Substitutions in an antibody Fv against a bacterial VOC family protein

The target is a bacterial VOC family protein: MAHLVTSIAHIGIRVHDLTRAEAFYALLGFEHVMGPVGPEPVAIISHPAGIEINLVLNAPAADTPNVLMDVPVKKPGITHFALRVTDLEAVQALLEGAGVTVTEGPINFPNGGRAFFVRDPDGNVVELNWAPKAAS

The starting antibody Fv, with VH and VL each numbered sequentially, is: VH: EVQLVQSGAEVKKPGASVKVSCKASGYTFTVHFMHWVRQAPGQGLEWIGYIDPANNLATYRRKFQGRVTMTADTSTSTVYMELSSLRSEDTAVYYCARLFSGPVGESYWGQGTLVTVSS VL: DVQVTQSPSSLSASVGDRVTITCRSSQSLLYPNFGSVLSWYLHKPGKAPQLLIYEVSNRASGVPDRFSGSGSGTDFTLTISSLQPEDFATYYCQQRRRFPTTFGQGTKVEIK

A model of the two together, with the target as the first chain:
Amino acid sequence: MAHLVTSIAHIGIRVHDLTRAEAFYALLGFEHVMGPVGPEPVAIISHPAGIEINLVLNAPAADTPNVLMDVPVKKPGITHFALRVTDLEAVQALLEGAGVTVTEGPINFPNGGRAFFVRDPDGNVVELNWAPKAAS
Amino acid sequence: EVQLVQSGAEVKKPGASVKVSCKASGYTFTVHFMHWVRQAPGQGLEWIGYIDPANNLATYRRKFQGRVTMTADTSTSTVYMELSSLRSEDTAVYYCARLFSGPVGESYWGQGTLVTVSS
Amino acid sequence: DVQVTQSPSSLSASVGDRVTITCRSSQSLLYPNFGSVLSWYLHKPGKAPQLLIYEVSNRASGVPDRFSGSGSGTDFTLTISSLQPEDFATYYCQQRRRFPTTFGQGTKVEIK
Repeated sequence: MAHLVTSIAHIGIRVHDLTRAEAFYALLGFEHVMGPVGPEPVAIISHPAGIEINLVLNAPAADTPNVLMDVPVKKPGITHFALRVTDLEAVQALLEGAGVTVTEGPINFPNGGRAFFVRDPDGNVVELNWAPKAAS
Repeated sequence: EVQLVQSGAEVKKPGASVKVSCKASGYTFTVHFMHWVRQAPGQGLEWIGYIDPANNLATYRRKFQGRVTMTADTSTSTVYMELSSLRSEDTAVYYCARLFSGPVGESYWGQGTLVTVSS
Repeated sequence: DVQVTQSPSSLSASVGDRVTITCRSSQSLLYPNFGSVLSWYLHKPGKAPQLLIYEVSNRASGVPDRFSGSGSGTDFTLTISSLQPEDFATYYCQQRRRFPTTFGQGTKVEIK
């Protein structure tokens, strides 16, 4: 049945340091909810729009490059995730004002959408995505 | 040490507005959300909403949507909660709080601000 | 919104008594494989609320071991094993699993 899958429950990302990661995602409206718990361990952060991120805390402590994005050989894997925003320019100004560098974009898509990309402190790629409202 | 210091008691008439301040110290202001909770006389704790000082954007409980505005001033490490169109049932002690901060169960509350709405 | 309902609304007790307060949630507060997200607070008149228990069963810093929490999913319990004079207060549960966070109506623990 088509309704057996209904939504994304969460996104898991590996980070080196919980405090640093939480400070970055707080810029985007995420708040700590639970943890660290479990064997990795994992901390859970959440956005009031219903977005949940599992911060997996078992990355090496050193400045280890992001093994998908910061290597010369492009391997299969999840390259990024995207957050839908209501005002792309406002989010860009917010992030740049906090010292976050735009790594790609803004870009324009054929459907009228727009996006730009940043890195969290551990090099995970986050897309900020604006879409025009559906024609009606 | 983490401290949240609120502005003093207020007396207001119905239909007026009140703006309560909460000055934070002892931590990095922009990395923790600030919540507002109230307690009317003889009643329990009621969550109003919160503000993310990192982006100065607030989210409110539906009941208060349209009457409450929260703002943050990072230069003074102060958050504000303004409640408009006051009614007698808005008489309460208003608290700012860091309800949940970091990986351990820490909670820090302001001393509370009594707002009295009387006709 | 997720409702959390406490029982009883009030109780009378003597110093030394074992006190049990329950909190029931209208939806599960469980993160599967991780645990439930429910806190307990103590509140005395004229003072700010004080966190006692977080994530169901973890005591906050400085909270005496006579306070314990248990439960999972929708049903949770705060237990005070031997009530002390400073424990006469109103107790609140709070859920943070679902937005918006909500508090129970409170349980007033009074001197018998």

Every structure and outcome here comes from computation, not from an assay.

1. What happens when VH phenylalanine 33 goes to asparagine and VL arginine 97 to tyrosine? The pair is expected to hurt badly compared with the starting design, which is the current lead. VH Phe33, in CDR-H1, rests against target Gly29, Phe30 and Glu31, where a loop runs into a strand. VL Arg97, in CDR-L3, forms a salt bridge with target Glu52. The variant gives up both a broad packing surface and a positive charge, and it cannot be placed reliably on the target. This trial cannot divide the blame between the two substitutions.

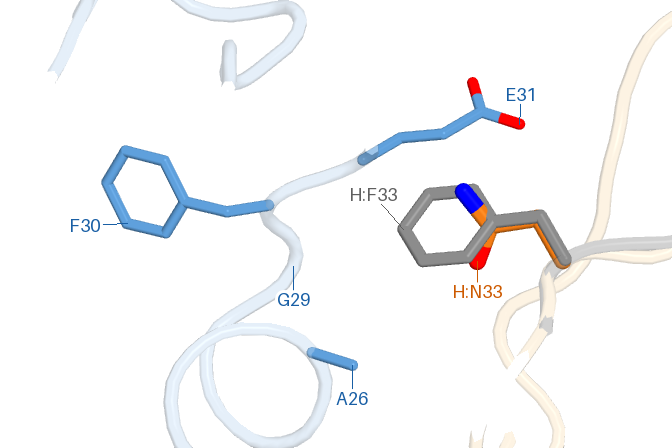
VH phenylalanine 33 to asparagine, laid onto the lead's pose, with the old side chain in gray, the new one in orange, and target Ala26, Gly29, Phe30 and Glu31 in blue. Throughout, dashed lines are the polar contacts of just the one model drawn; some don't hold up in repeat predictions, and the text doesn't count them.

2. How does VL arginine 96 to valine fare? It is expected to hurt a great deal. In the current lead, this CDR-L3 arginine holds a target strand in two ways, through a salt bridge to Glu31 and a hydrogen bond to the backbone of His32. Valine's short hydrocarbon side chain can supply neither, which probably accounts for the loss, though the variant's own pose is uncertain.

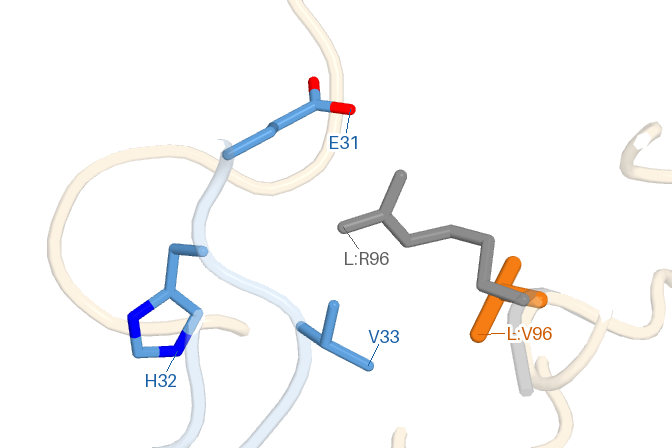
VL arginine 96 to valine, laid onto the lead's pose beside target Glu31, His32 and Val33.

3. What about VL arginine 96 to glutamine? This too is expected to hurt severely. Glutamine is fairly long and can donate hydrogen bonds, but it is neutral and cannot form the salt bridge with target Glu31. No dependable pose emerges, and the result suggests that polarity alone is not enough here.

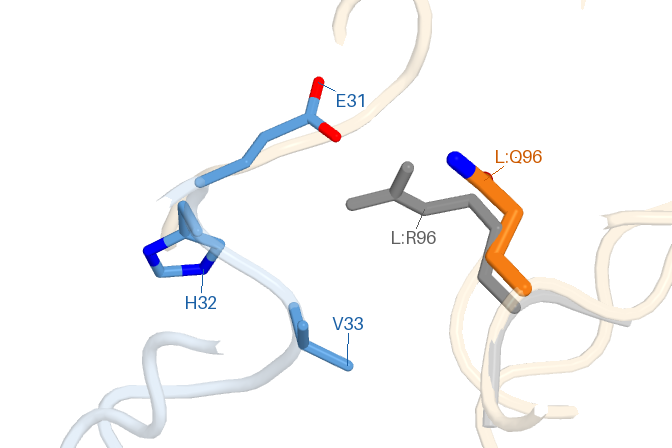
VL arginine 96 to glutamine, overlaid on the lead's pose with target Glu31, His32 and Val33.

4. Does VL arginine 96 to asparagine help or hurt? The prediction is that it hurts, by a wide margin. Asparagine carries the same amide as glutamine on a shorter stem, so it has even less reach toward target Glu31 and His32. Its contacts cannot be assigned with confidence, but missing length and missing charge are both plausible causes.

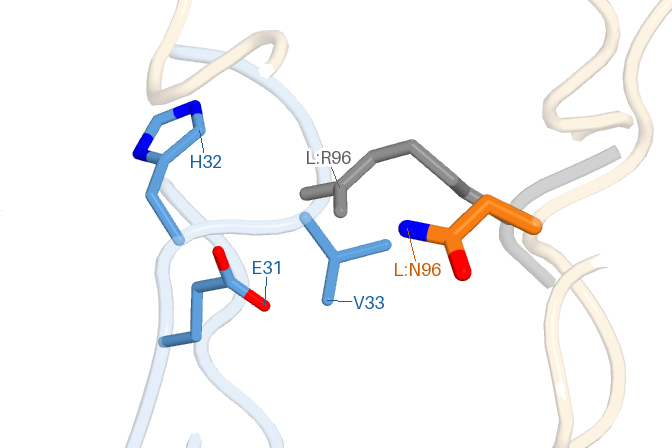
VL arginine 96 to asparagine, placed on the lead's pose near target Glu31, His32 and Val33.

5. What does VH phenylalanine 33 to tyrosine do? Although it adds only a hydroxyl group, it is expected to hurt greatly. The aromatic ring that lies against target Gly29, Phe30 and Glu31 is still there, yet the modelled complex becomes unreliable. The site may lack room for the hydroxyl or a hydrogen-bond partner for it, but the contacts do not settle the matter.

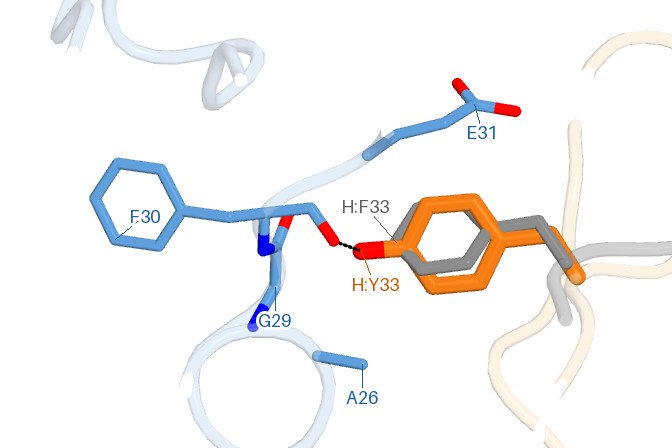
VH phenylalanine 33 to tyrosine, with target Ala26, Gly29, Phe30 and Glu31.

6. What comes of pairing VH aspartate 52 to valine with VL arginine 97 to asparagine? Together they are expected to hurt heavily. VH Asp52, in CDR-H2, hydrogen bonds to the backbone of target Gly29, while VL Arg97 pairs with target Glu52. Valine's side chain cannot make the hydrogen bond, and asparagine lacks the charge for the salt bridge. With two substitutions and no trustworthy pose, either or both could be responsible.

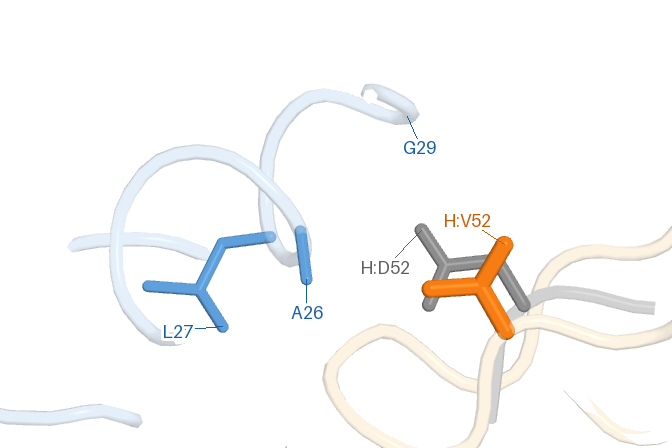
VH aspartate 52 to valine, with target Ala26, Leu27 and Gly29.

7. How does VL arginine 97 to glycine do on its own? It is expected to hurt sharply, so this position matters even when VH is untouched. Glycine removes the whole side chain that reaches target Glu52, and the variant's placement is left in doubt. The lost salt bridge is the simplest explanation, although glycine may also loosen CDR-L3.

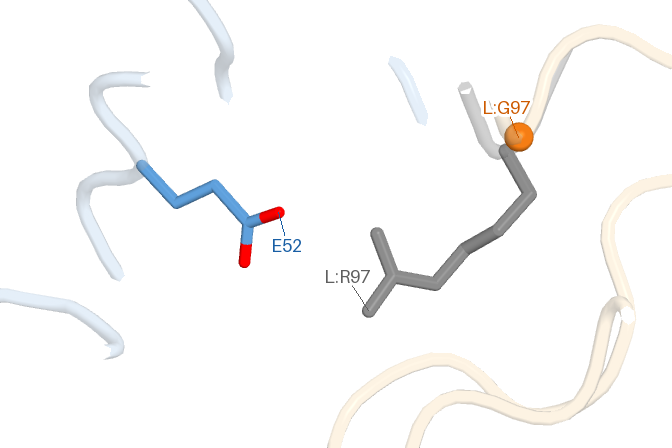
VL arginine 97 to glycine, laid onto the lead's pose next to target Glu52.

8. What is the effect of VL arginine 96 to serine? Serine is also expected to hurt badly, and it yields no reliable pose. Its small hydroxyl seems a poor substitute for arginine's hold on target Glu31 and His32. Valine, glutamine, asparagine and serine differ in shape and polarity, but all are neutral and shorter than arginine, which points to a need for reach, positive charge or both.

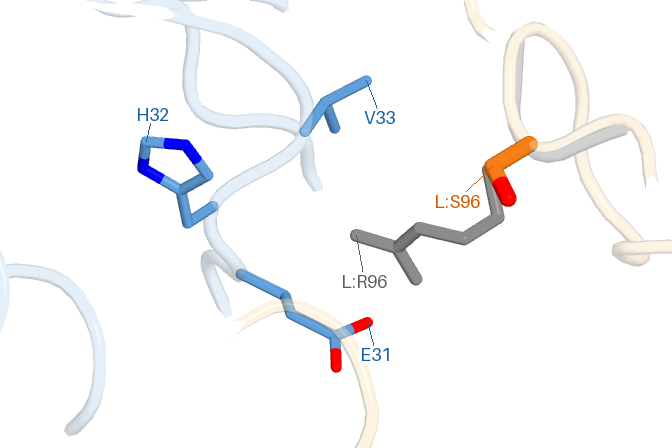
VL arginine 96 to serine, overlaid on the lead's pose beside target Glu31, His32 and Val33.

9. Where does VH phenylalanine 33 to leucine leave the design? Far behind the current lead, as the substitution is expected to hurt severely. Leucine is hydrophobic but has no flat ring to lay across target Gly29, Phe30 and Glu31. Where it would sit is unclear, but the result suggests that this patch is sensitive to shape.

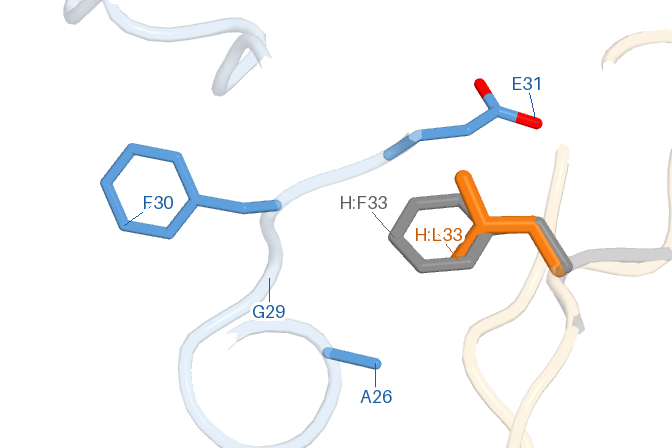
VH phenylalanine 33 to leucine, placed on the lead's pose with target Ala26, Gly29, Phe30 and Glu31.

10. And VH phenylalanine 33 to lysine? It is expected to hurt, though less drastically than tyrosine or leucine. Lysine gives up the ring's packing, and its positive charge might recover a little by approaching target Glu31. That remains a guess, since the pose is too uncertain to establish such a contact.

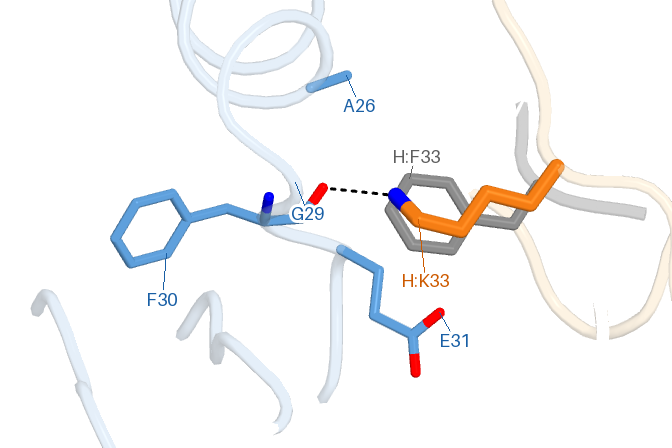
VH phenylalanine 33 to lysine, near target Ala26, Gly29, Phe30 and Glu31.

11. What follows from VH phenylalanine 33 to isoleucine? The substitution is expected to hurt a great deal, and the starting design remains the current lead. Isoleucine branches close to the backbone and probably cannot cover target Gly29, Phe30 and Glu31 as the ring does, although no firm pose confirms this. The substitutions at this position together suggest a close fit to phenylalanine itself.

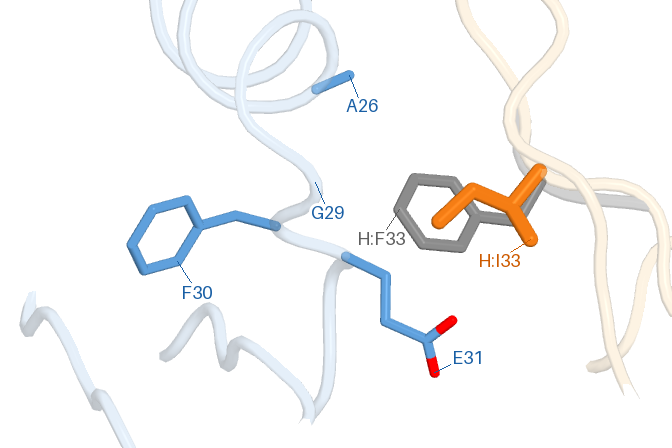
VH phenylalanine 33 to isoleucine, beside target Ala26, Gly29, Phe30 and Glu31.

12. How does VH serine 101 to threonine fare? It is expected to help, and the variant becomes the current lead. Neither residue keeps a consistent contact with the target from this CDR-H3 position. Elsewhere, VH Ala54 gains packing against target Ala26, while VH Tyr50, Phe100 and Pro103 lose their packing against target Pro48, Val33 and Leu18, respectively. Threonine's extra methyl group may alter the loop's preferred shape, but the contacts do not explain the gain.

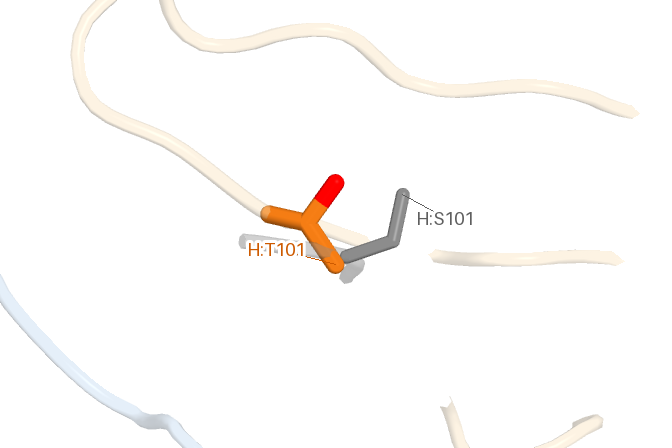
VH serine 101 to threonine, with no target residue near enough to be drawn.

13. What happens when VH aspartate 52 goes to serine and VH alanine 54 to glycine? The pair is expected to help, and both join VH Thr101 in the current lead. Going into this trial, VH Asp52 only grazes target Ala26 and Gly29, and VH Ala54 sits against target Ala26 and Leu27. Afterward, Ser52 just brushes target Ala26, and Gly54 has no lasting contact. New packing appears around them: VH Phe33 against target Ala26, VH Tyr50 against target Glu31, and VH Asn55 against target Leu27. Smaller residues in CDR-H2 may let their neighbors settle closer to the target, but neither substitution can be credited alone.

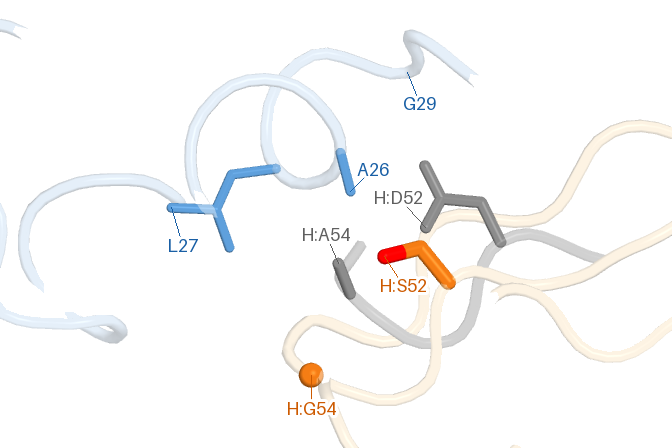
VH aspartate 52 to serine and alanine 54 to glycine, with target Ala26, Leu27 and Gly29.

14. Does VH asparagine 55 to serine help or hurt? The expectation is that it helps, so it is carried into the current lead. Serine keeps what asparagine does in CDR-H2, hydrogen bonding to the backbone of target Leu27 and nestling against target Leu27 and Leu94, both in helices. In addition, nearby VH Leu57 now packs against target Leu94. The shorter side chain plausibly preserves the polar contact while letting those hydrophobic residues meet.

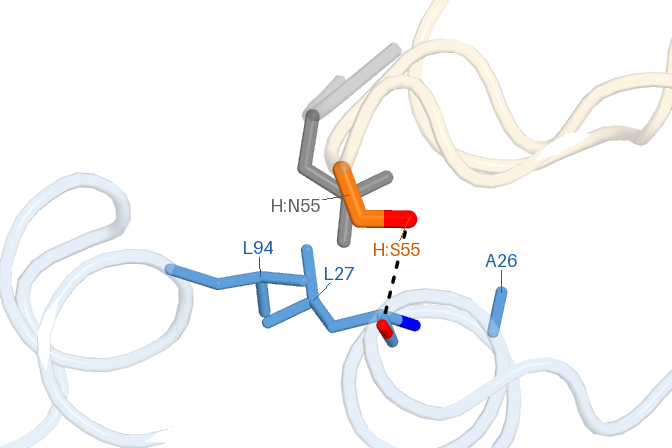
VH asparagine 55 to serine, with target Ala26, Leu27 and Leu94.

15. What does VL glycine 35 to leucine do? It is expected to hurt, so the current lead keeps its glycine. This CDR-L1 residue only skims target Met34, whereas leucine presses against target Met34 and Val37. The added packing does not explain the loss. Glycine may allow a backbone shape that leucine disfavors, or the larger side chain may disturb neighboring VL Phe34.

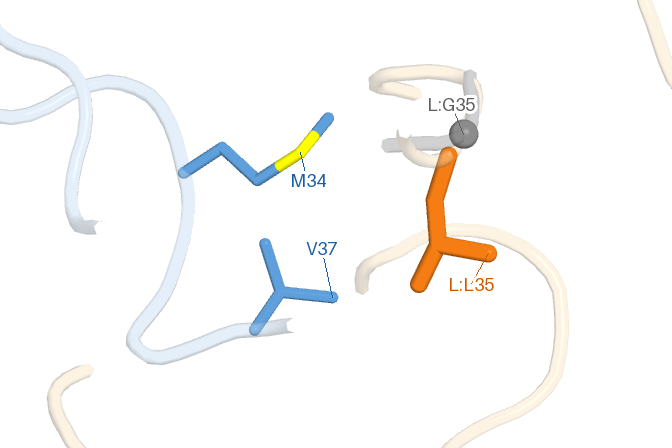
VL glycine 35 to leucine, with target Met34 and Val37.

The best design overall is the one from trial 14: VH: EVQLVQSGAEVKKPGASVKVSCKASGYTFTVHFMHWVRQAPGQGLEWIGYISPGSNLATYRRKFQGRVTMTADTSTSTVYMELSSLRSEDTAVYYCARLFTGPVGESYWGQGTLVTVSS VL: DVQVTQSPSSLSASVGDRVTITCRSSQSLLYPNFGSVLSWYLHKPGKAPQLLIYEVSNRASGVPDRFSGSGSGTDFTLTISSLQPEDFATYYCQQRRRFPTTFGQGTKVEIK

It carries four VH substitutions: aspartate 52 to serine, alanine 54 to glycine, asparagine 55 to serine and serine 101 to threonine. Together they are expected to help greatly relative to the start, and the interface is predicted with confidence.

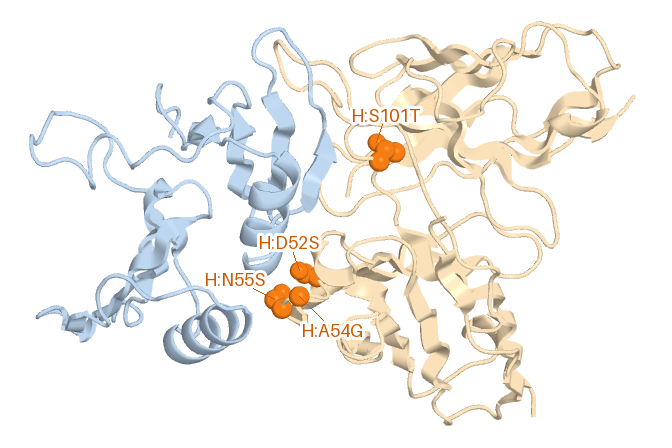
The whole final complex, with the target in pale blue, the binder in pale orange and the side chains that differ from the start as orange spheres.

For this target, the predictions favor keeping phenylalanine at VH 33 and arginine at VL 96 and 97. In the final model, VH Phe33 covers target Ala26, Gly29, Phe30 and Glu31, and VL Arg97 pairs with target Glu52. VL Arg96 retains its hydrogen bond to the backbone of target His32 but no longer shows the salt bridge to Glu31, so its value may lie in reach and hydrogen bonding as much as in charge. VH His35 hydrogen bonds to target Glu31, and the aromatic VL Tyr31 and Phe34 cover the hydrophobic patch around target Met34 and Ile44, though no trial tests these positions.

Facing the target's helices, the predictions favor small residues in CDR-H2. VH Ser52 and Ser55 hydrogen bond to the backbones of target Ala26 and Leu27 in the final model, with Gly54 between them, while VH Leu57 lies against target Leu28 and Leu94. Threonine is preferred to serine at VH 101, apparently for indirect reasons. The substitutions to avoid, by these predictions, are shorter neutral residues in place of VL Arg96 or Arg97, even close relatives in place of VH Phe33, and leucine at VL 35 despite the contacts it adds.